# Side-chain substitutions in a minibinder against UK114

The target was the RutC family protein UK114.

Target sequence: MAQLERKIIETSKNTPPPPFLSQAVSFNNMLFLSGSLGISKDTNKLVEGGAASEATQAIENIKNILEAGNSNLSQVLKTTIYLKDIKDYTAVNEVYFKYFNKDPPARTAFQVAVLPMNASVEIEVIAAVGNVVTSHAKL

Starting binder sequence: QSPAEKDLDLSDERFEERKEAYVQFYINALGLSEEEARKKMGRMDAIFTEFMKKHREEVRKAEEAAQ

The two are predicted to dock like this:
Amino acid sequence: MAQLERKIIETSKNTPPPPFLSQAVSFNNMLFLSGSLGISKDTNKLVEGGAASEATQAIENIKNILEAGNSNLSQVLKTTIYLKDIKDYTAVNEVYFKYFNKDPPARTAFQVAVLPMNASVEIEVIAAVGNVVTSHAKL
Amino acid sequence: QSPAEKDLDLSDERFEERKEAYVQFYINALGLSEEEARKKMGRMDAIFTEFMKKHREEVRKAEEAAQ
Repeated sequence: MAQLERKIIETSKNTPPPPFLSQAVSFNNMLFLSGSLGISKDTNKLVEGGAASEATQAIENIKNILEAGNSNLSQVLKTTIYLKDIKDYTAVNEVYFKYFNKDPPARTAFQVAVLPMNASVEIEVIAAVGNVVTSHAKL
Repeated sequence: QSPAEKDLDLSDERFEERKEAYVQFYINALGLSEEEARKKMGRMDAIFTEFMKKHREEVRKAEEAAQ
């Protein structure tokens, strides 16, 4: 019988999570992050400037959590992007592509009715933990 | 050419091959005009180019350090 580890991941580089969720949980060399908003650690509020500014801050928050979980942006497997307004799709893409441009992860993006704090964007990721090699499947 | 440099060249080729599909996605799924879609794609192209330059510099430095 093998005992598997379910690890609670937290970093003080971000705002503390509410009591009903963890910033991330790792299991079996996979890391599952809670959805990230563009919240500034310094103000505990959404950054100003709309969806692009919020996306930038959200991805920086994600980077901090990935680091704490022994991962990084190049090891992200899946992103899910929740938009308040689909018209922000292209502006958010421009930000996103600064971080996810080479061999990007699988992705889903869509408009939702309402996000917490009336945010313009929320980003959820699943990543691989540890030392990872990227390859392209053979045809 | 090193394996890492070849990988970067393939990434450039894949991006170039997919540009028209991205333009069509912006037109068909998001309702942009062709002019607006190509303008947005131009910005995406600039971003890709900038970050591929950074990736190439990182590879160059890493391979020099390994000599």

All structures and binding outcomes here were computed, reflecting the predicted quality of each interface, and none was tested by experiment.

## Arg43Tyr/Met44Tyr

In the binder's second helix, Arg43 formed a salt bridge with target Glu94, and Met44 lay against target Asn93, Glu94 and Phe97. With tyrosine at both positions, the mutant was predicted to bind much more weakly than the starting design, which remained the reference. No reliable binding mode emerged. Lost charge pairing or crowding by the rings could have been responsible.

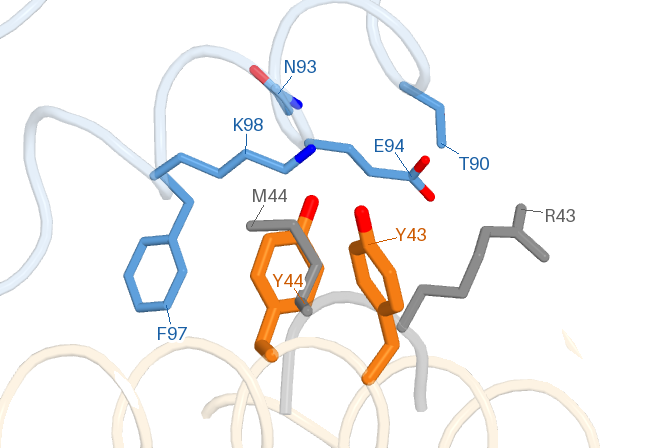
Arg43Tyr/Met44Tyr near target Asn93, Glu94 and Phe97, with old side chains in gray, new ones in orange and target residues in blue. In every panel, a dashed line is a polar contact in that particular model; the discussion ignores those that don't recur across predictions.

## Arg14Tyr/Phe25Ile

On the first helix, Arg14 paired with target Asp103 and hydrogen-bonded to target His136, while Phe25 rested on target Tyr89. Predicted binding was far weaker after these substitutions, and the binder could not be placed with confidence. Tyrosine lacks arginine's charge and isoleucine lacks phenylalanine's flat face, so either change may have contributed.

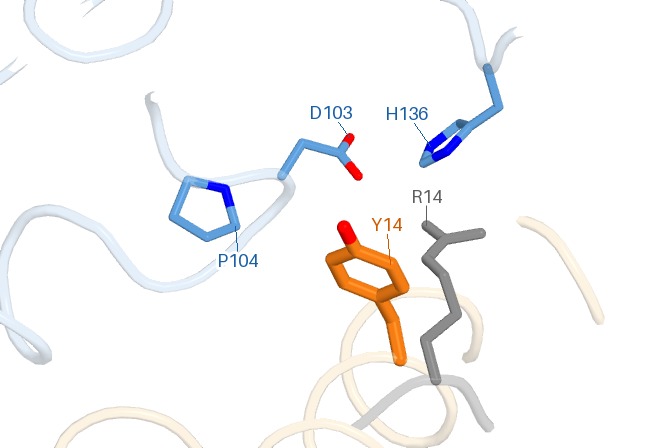
Arg14Tyr, superimposed on the reference pose, beside target Asp103, Pro104 and His136.

## Met44Leu/Phe51Ala

Both substitutions fell in the second helix, where Met44 contacted target Asn93, Glu94 and Phe97, and Phe51 contacted target Lys98 and Asn101. This mutant was predicted to bind much more tightly and became the reference. Leu44 retained Glu94 and Phe97 as partners, and Ala51 retained only Asn101. Contacts alone did not explain the gain. Perhaps the less flexible leucine fitted Phe97 better, or removing the ring let the helix settle.

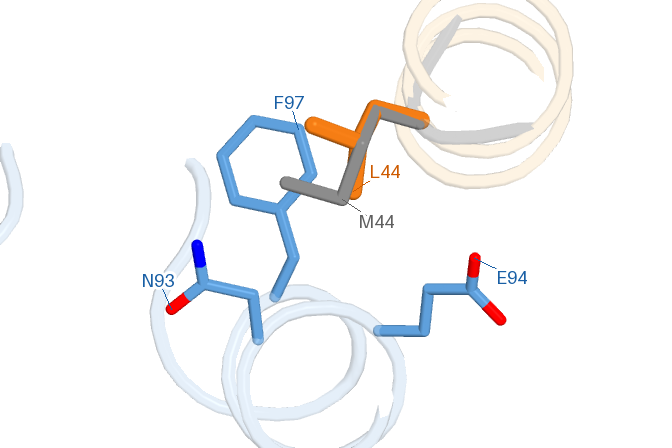
Met44Leu with target Asn93, Glu94 and Phe97.

## Asp7Ala/Met52Ile

Asp7, early in the first helix, formed a salt bridge with target Lys102 but also lay near the like charge of target Asp103. Met52, in the second helix, had no persistent partner on the target. The prediction was for much weaker binding. Neither new residue engaged the target steadily. The salt bridge may have outweighed the nearby repulsion, although β-branched isoleucine could also have disturbed its helix.

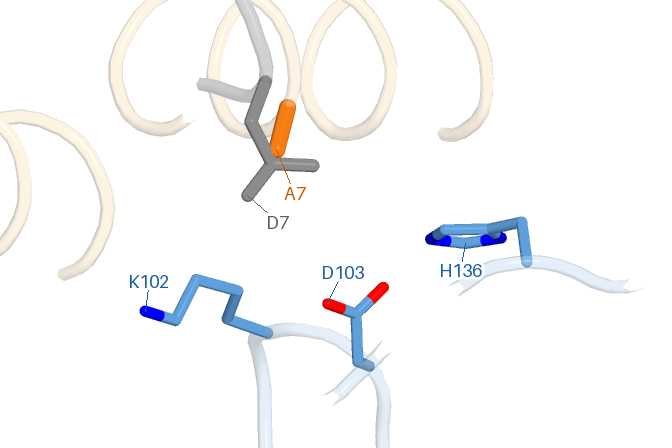
Asp7Ala beside target Lys102, Asp103 and His136.

## Ser11Gln/Phe25Val

Within the first helix, Ser11 only grazed target Lys102 and Asp103, whereas Phe25 lay against target Tyr89. The mutant was predicted to bind more weakly. Gln11 hydrogen-bonded to Asp103, but Val25 lost hold of Tyr89. The salt bridges from binder Asp7 and Arg14 also disappeared, as did the hydrogen bond from Arg14 to target His136. The new bond may have come at the expense of a more valuable polar network.

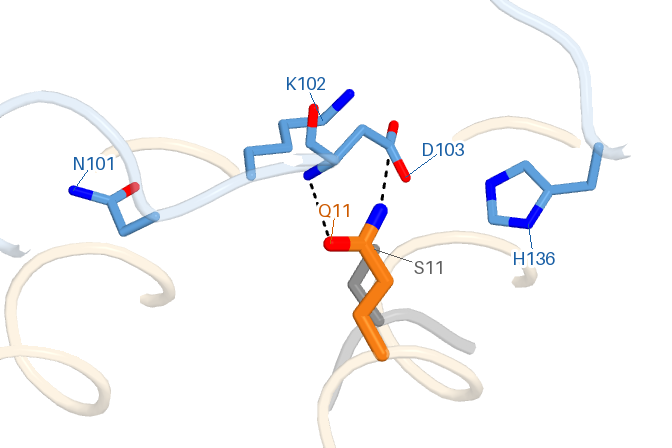
Ser11Gln among target Asn101, Lys102, Asp103 and His136.

## Arg14Gln/Lys40Pro

Binder Arg14 engaged target Asp103 and His136, and Lys40, in the second helix, hydrogen-bonded to target Thr90. Replacing them with glutamine and proline weakened predicted binding sharply. No dependable model of the complex resulted. Glutamine cannot form a salt bridge and proline interrupts helical hydrogen bonding, making both plausible causes.

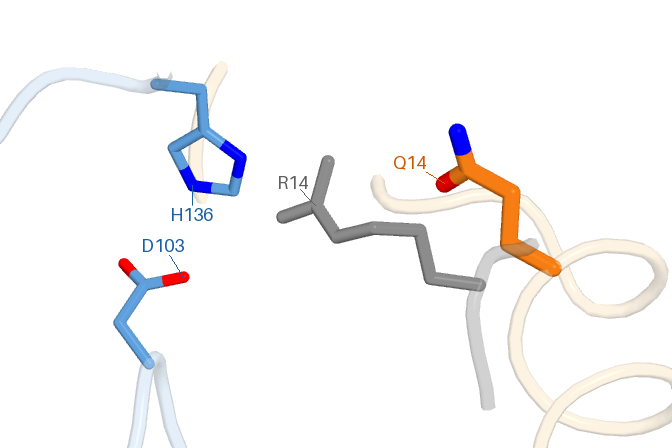
Arg14Gln with target Asp103 and His136.

## Tyr26Leu/Leu30Trp

Toward the end of the first helix, Tyr26 touched target Thr90 and hydrogen-bonded to target Asn93, while Leu30 met target Tyr89. Predicted binding was essentially unchanged, and the reference was kept. Leu26 merely brushed Thr90, but Trp30 reached target Ile86 as well as Tyr89, and binder Tyr22 took up a hydrogen bond to Asn93. Gains and losses appeared to cancel.

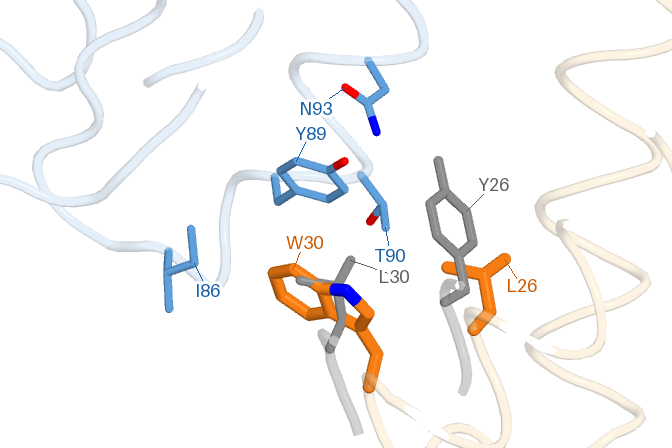
Tyr26Leu/Leu30Trp alongside target Ile86, Tyr89, Thr90 and Asn93.

## Lys40Arg/Arg43Ile

A turn apart on the second helix, Lys40 hydrogen-bonded to target Thr90 and Arg43 paired with target Glu94. Tighter binding was predicted, and this mutant became the reference. Arg40 lay against Thr90 and took over the salt bridge to Glu94, which Ile43 still touched. Arginine's longer reach probably allowed position 40 to serve both target residues, though neither substitution was tested alone.

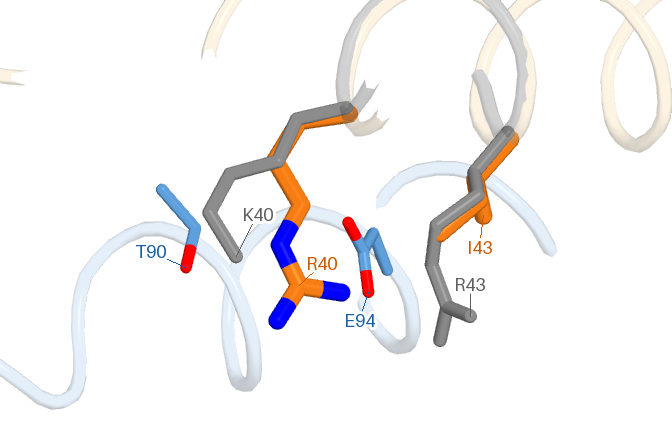
Lys40Arg/Arg43Ile with target Thr90 and Glu94.

## Ile43Arg/Phe48Val

In the second helix of the new reference, Ile43 touched target Glu94, and Phe48 lay against target Phe97 and Asn101. The mutant was predicted to bind far more weakly. Arg43 regained its salt bridge, but Val48 kept only Phe97, and binder Phe15 lost contact with that same ring. The smaller valine probably loosened the hydrophobic cluster around Phe97 by more than an ion pair could offset.

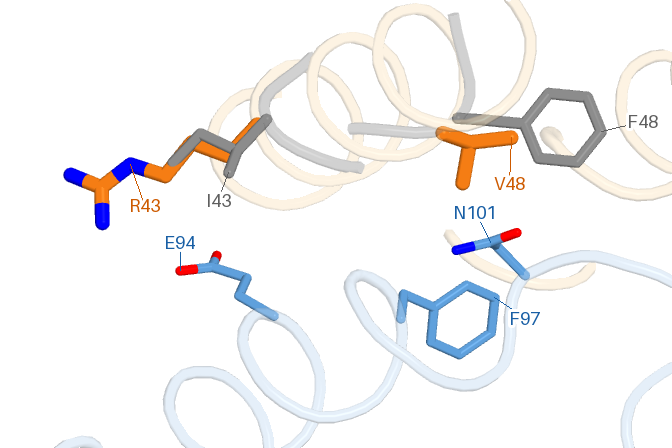
Ile43Arg/Phe48Val near target Glu94, Phe97 and Asn101.

## Tyr22Asn/Ile43Arg

Tyr22, on the first helix, made no lasting contact with the target, while Ile43 rested against target Glu94. Predicted to bind more tightly, this mutant was carried forward as the reference. Arg43 joined binder Arg40 in pairing with Glu94, and Asn22 found no steady partner. The added salt bridge was the likeliest explanation, although an indirect effect of Asn22 could not be excluded. The result also pointed to Phe48Val as the liability in the preceding mutant.

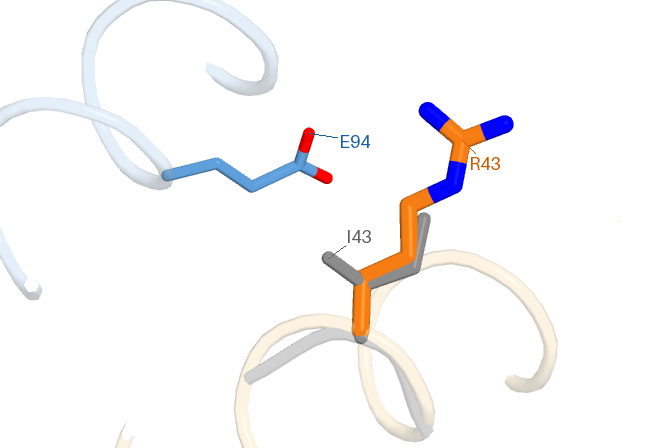
Ile43Arg beside target Glu94.

## Phe15Leu/Phe25Ser

These first-helix phenylalanines each met an aromatic ring of the target, Phe15 at Phe97 and Phe25 at Tyr89. Their replacement gave much weaker predicted binding and left the binder's position uncertain. Leucine offers less surface and serine is small and polar, so packing presumably suffered at one or both sites.

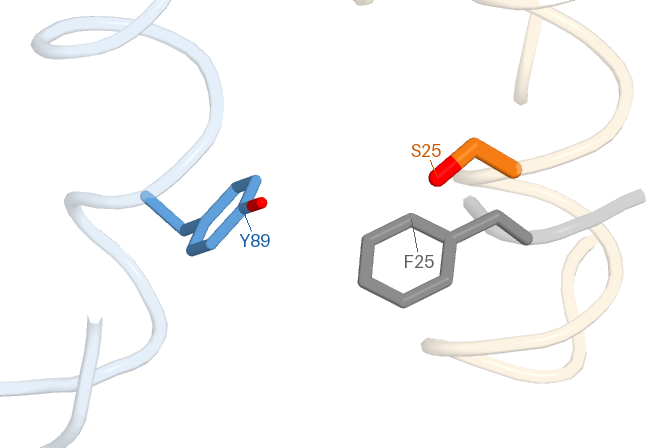
Phe25Ser, overlaid on the reference pose, with target Tyr89.

## Arg14Ser/Phe15Ile

Adjacent on the first helix, Arg14 engaged target Asp103 and His136, and Phe15 touched target Phe97. The mutant was predicted to bind much more weakly. It adopted no well-defined pose. Serine was probably too short to replace arginine and lacked its charge, while isoleucine may have fitted poorly in the space of a ring.

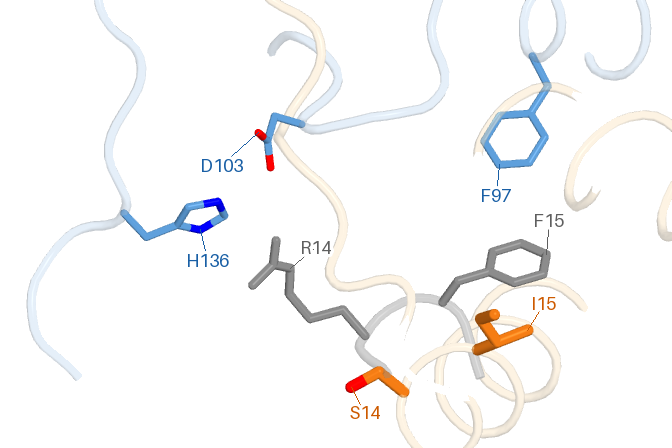
Arg14Ser/Phe15Ile, placed on the reference pose, near target Phe97, Asp103 and His136.

## Phe25Leu/Arg40Ser

Binder Phe25 contacted target Tyr89, while Arg40, on the other helix, spanned target Thr90 and Glu94. Shortening both weakened predicted binding. Leu25 made no sustained contact, Ser40 offered Glu94 a hydrogen bond in place of a salt bridge, and binder Arg14 lost its hydrogen bond to target His136. Like valine earlier, leucine failed to hold Tyr89, suggesting that hydrophobicity alone was insufficient at position 25.

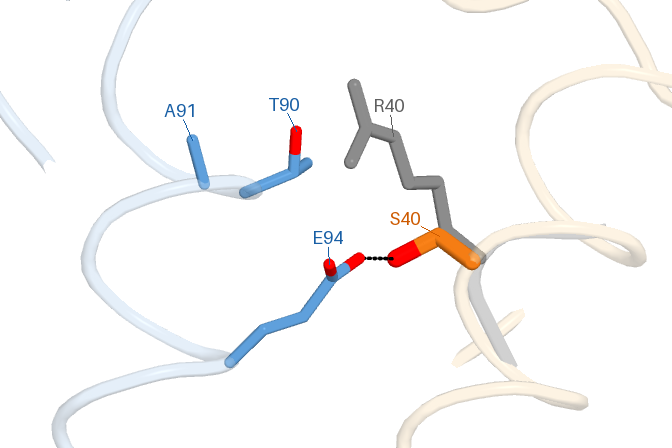
Arg40Ser with target Thr90, Ala91 and Glu94.

## Ile47His/Phe48Asp

In the second helix, Ile47 nestled among target Glu94, Phe97 and Lys98, and Phe48 touched target Phe97 and Asn101. Far weaker binding was predicted for the mutant, with no trustworthy arrangement of the complex. Polar groups, especially a carboxylate, were probably costly to strip of water and bury beside Phe97.

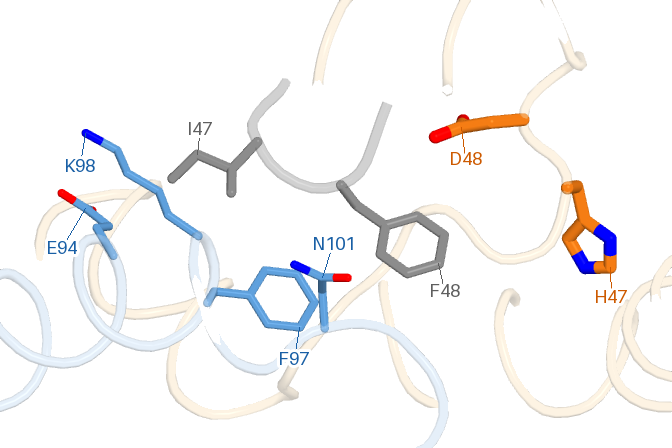
Ile47His/Phe48Asp among target Glu94, Phe97, Lys98 and Asn101.

## Ser11Trp/Tyr26Gln

On the first helix, Ser11 made glancing contact with target Lys102 and Asp103, while Tyr26 lay against target Tyr89 and Thr90 and hydrogen-bonded to target Asn93. The mutant was predicted to bind much more weakly. Trp11 touched target Asn101, Lys102 and Pro104 and hydrogen-bonded to the Asn101 backbone. However, Gln26 only skimmed Thr90, binder Arg14 lost its salt bridge, and binder Phe48 parted from Asn101. Tryptophan's new contacts apparently could not repay these losses.

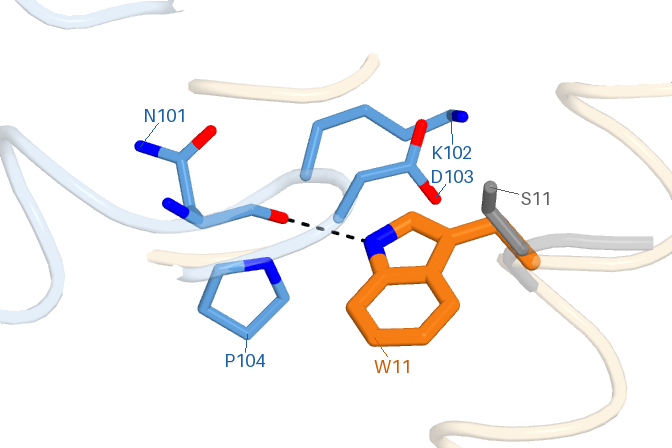
Ser11Trp beside target Asn101, Lys102, Asp103 and Pro104.

## Arg14Trp/Tyr26Phe

These substitutions removed the charge with which binder Arg14 paired with target Asp103, and the hydroxyl of binder Tyr26, a hydrogen-bond partner of target Asn93. Predicted binding weakened greatly, and no pose could be assigned confidently. Aromatic surface was probably a poor replacement for one or both polar interactions.

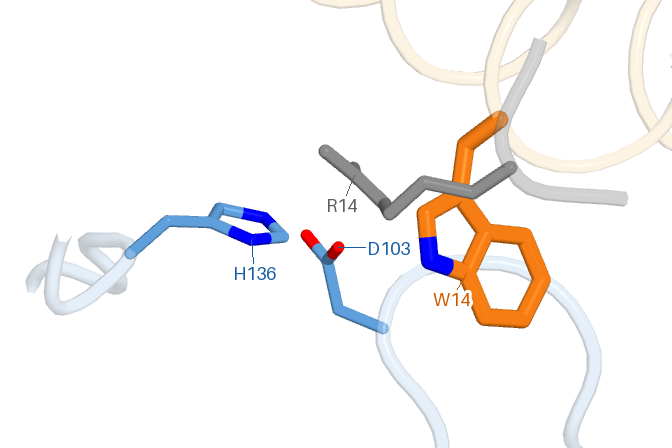
Arg14Trp with target Asp103 and His136.

## Ile47Trp/His55Thr

Binder Ile47 contacted target Glu94, Phe97 and Lys98. Farther along the second helix, His55 hydrogen-bonded to target Asn101 and touched target Lys102. This mutant was predicted to bind far more weakly, and its placement remained unresolved. Tryptophan may have been too bulky for its site, or threonine too short to reach the target's loop.

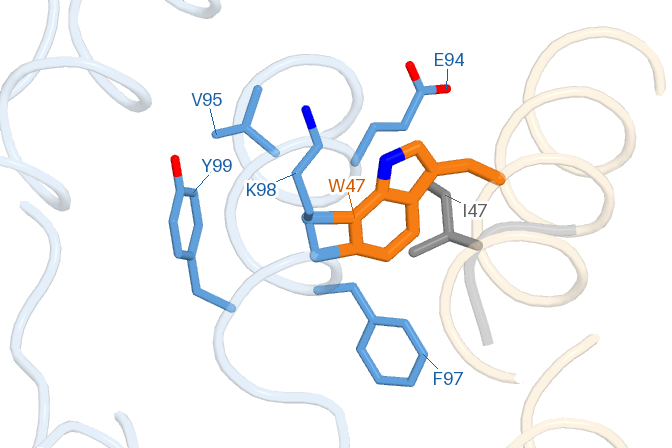
Ile47Trp near target Glu94, Phe97 and Lys98.

## The resulting design and the target's preferences

The best design carried Tyr22Asn/Lys40Arg/Met44Leu/Phe51Ala, with position 43 restored to arginine. Its interface was modelled with confidence, and it was predicted to bind much more tightly than the starting design.

Final binder sequence: QSPAEKDLDLSDERFEERKEANVQFYINALGLSEEEARKRMGRLDAIFTEAMKKHREEVRKAEEAAQ

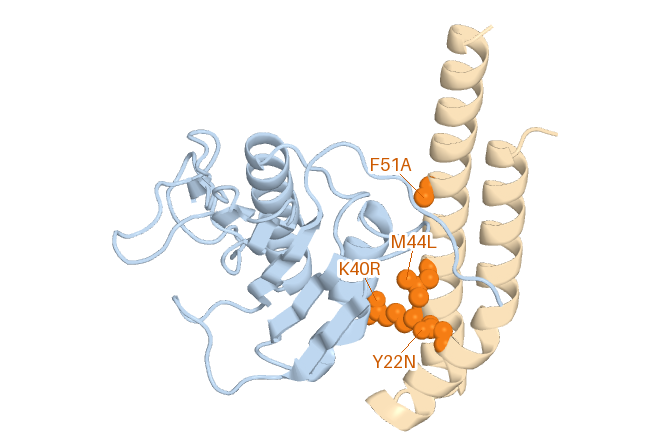
The whole final complex, with the target in pale blue, the binder in pale orange and side chains differing from the start as orange spheres.

The predictions favored a close-fitting hydrophobic cluster around target Phe97, built from binder Phe15, Leu44, Ile47 and Phe48, with alanine sufficing at position 51. At target Tyr89 they favored binder Phe25, supported by Tyr26 and Leu30, although Leu26 with Trp30 served about equally well.

Around these patches, the predictions favored complementary polar groups: binder Arg40 and Arg43 for target Glu94, binder Arg14 for target Asp103 and His136, binder Asp7 for target Lys102, and binder His55 for target Asn101.

They disfavored mutants that replaced binder Arg14, removed the rings at positions 15, 25 or 48, put polar or oversized groups beside target Phe97, or introduced proline at position 40. Larger residues at binder position 11 made new contacts, but existing salt bridges vanished in the same mutants. Because substitutions came in pairs, these preferences at individual positions remained inferences.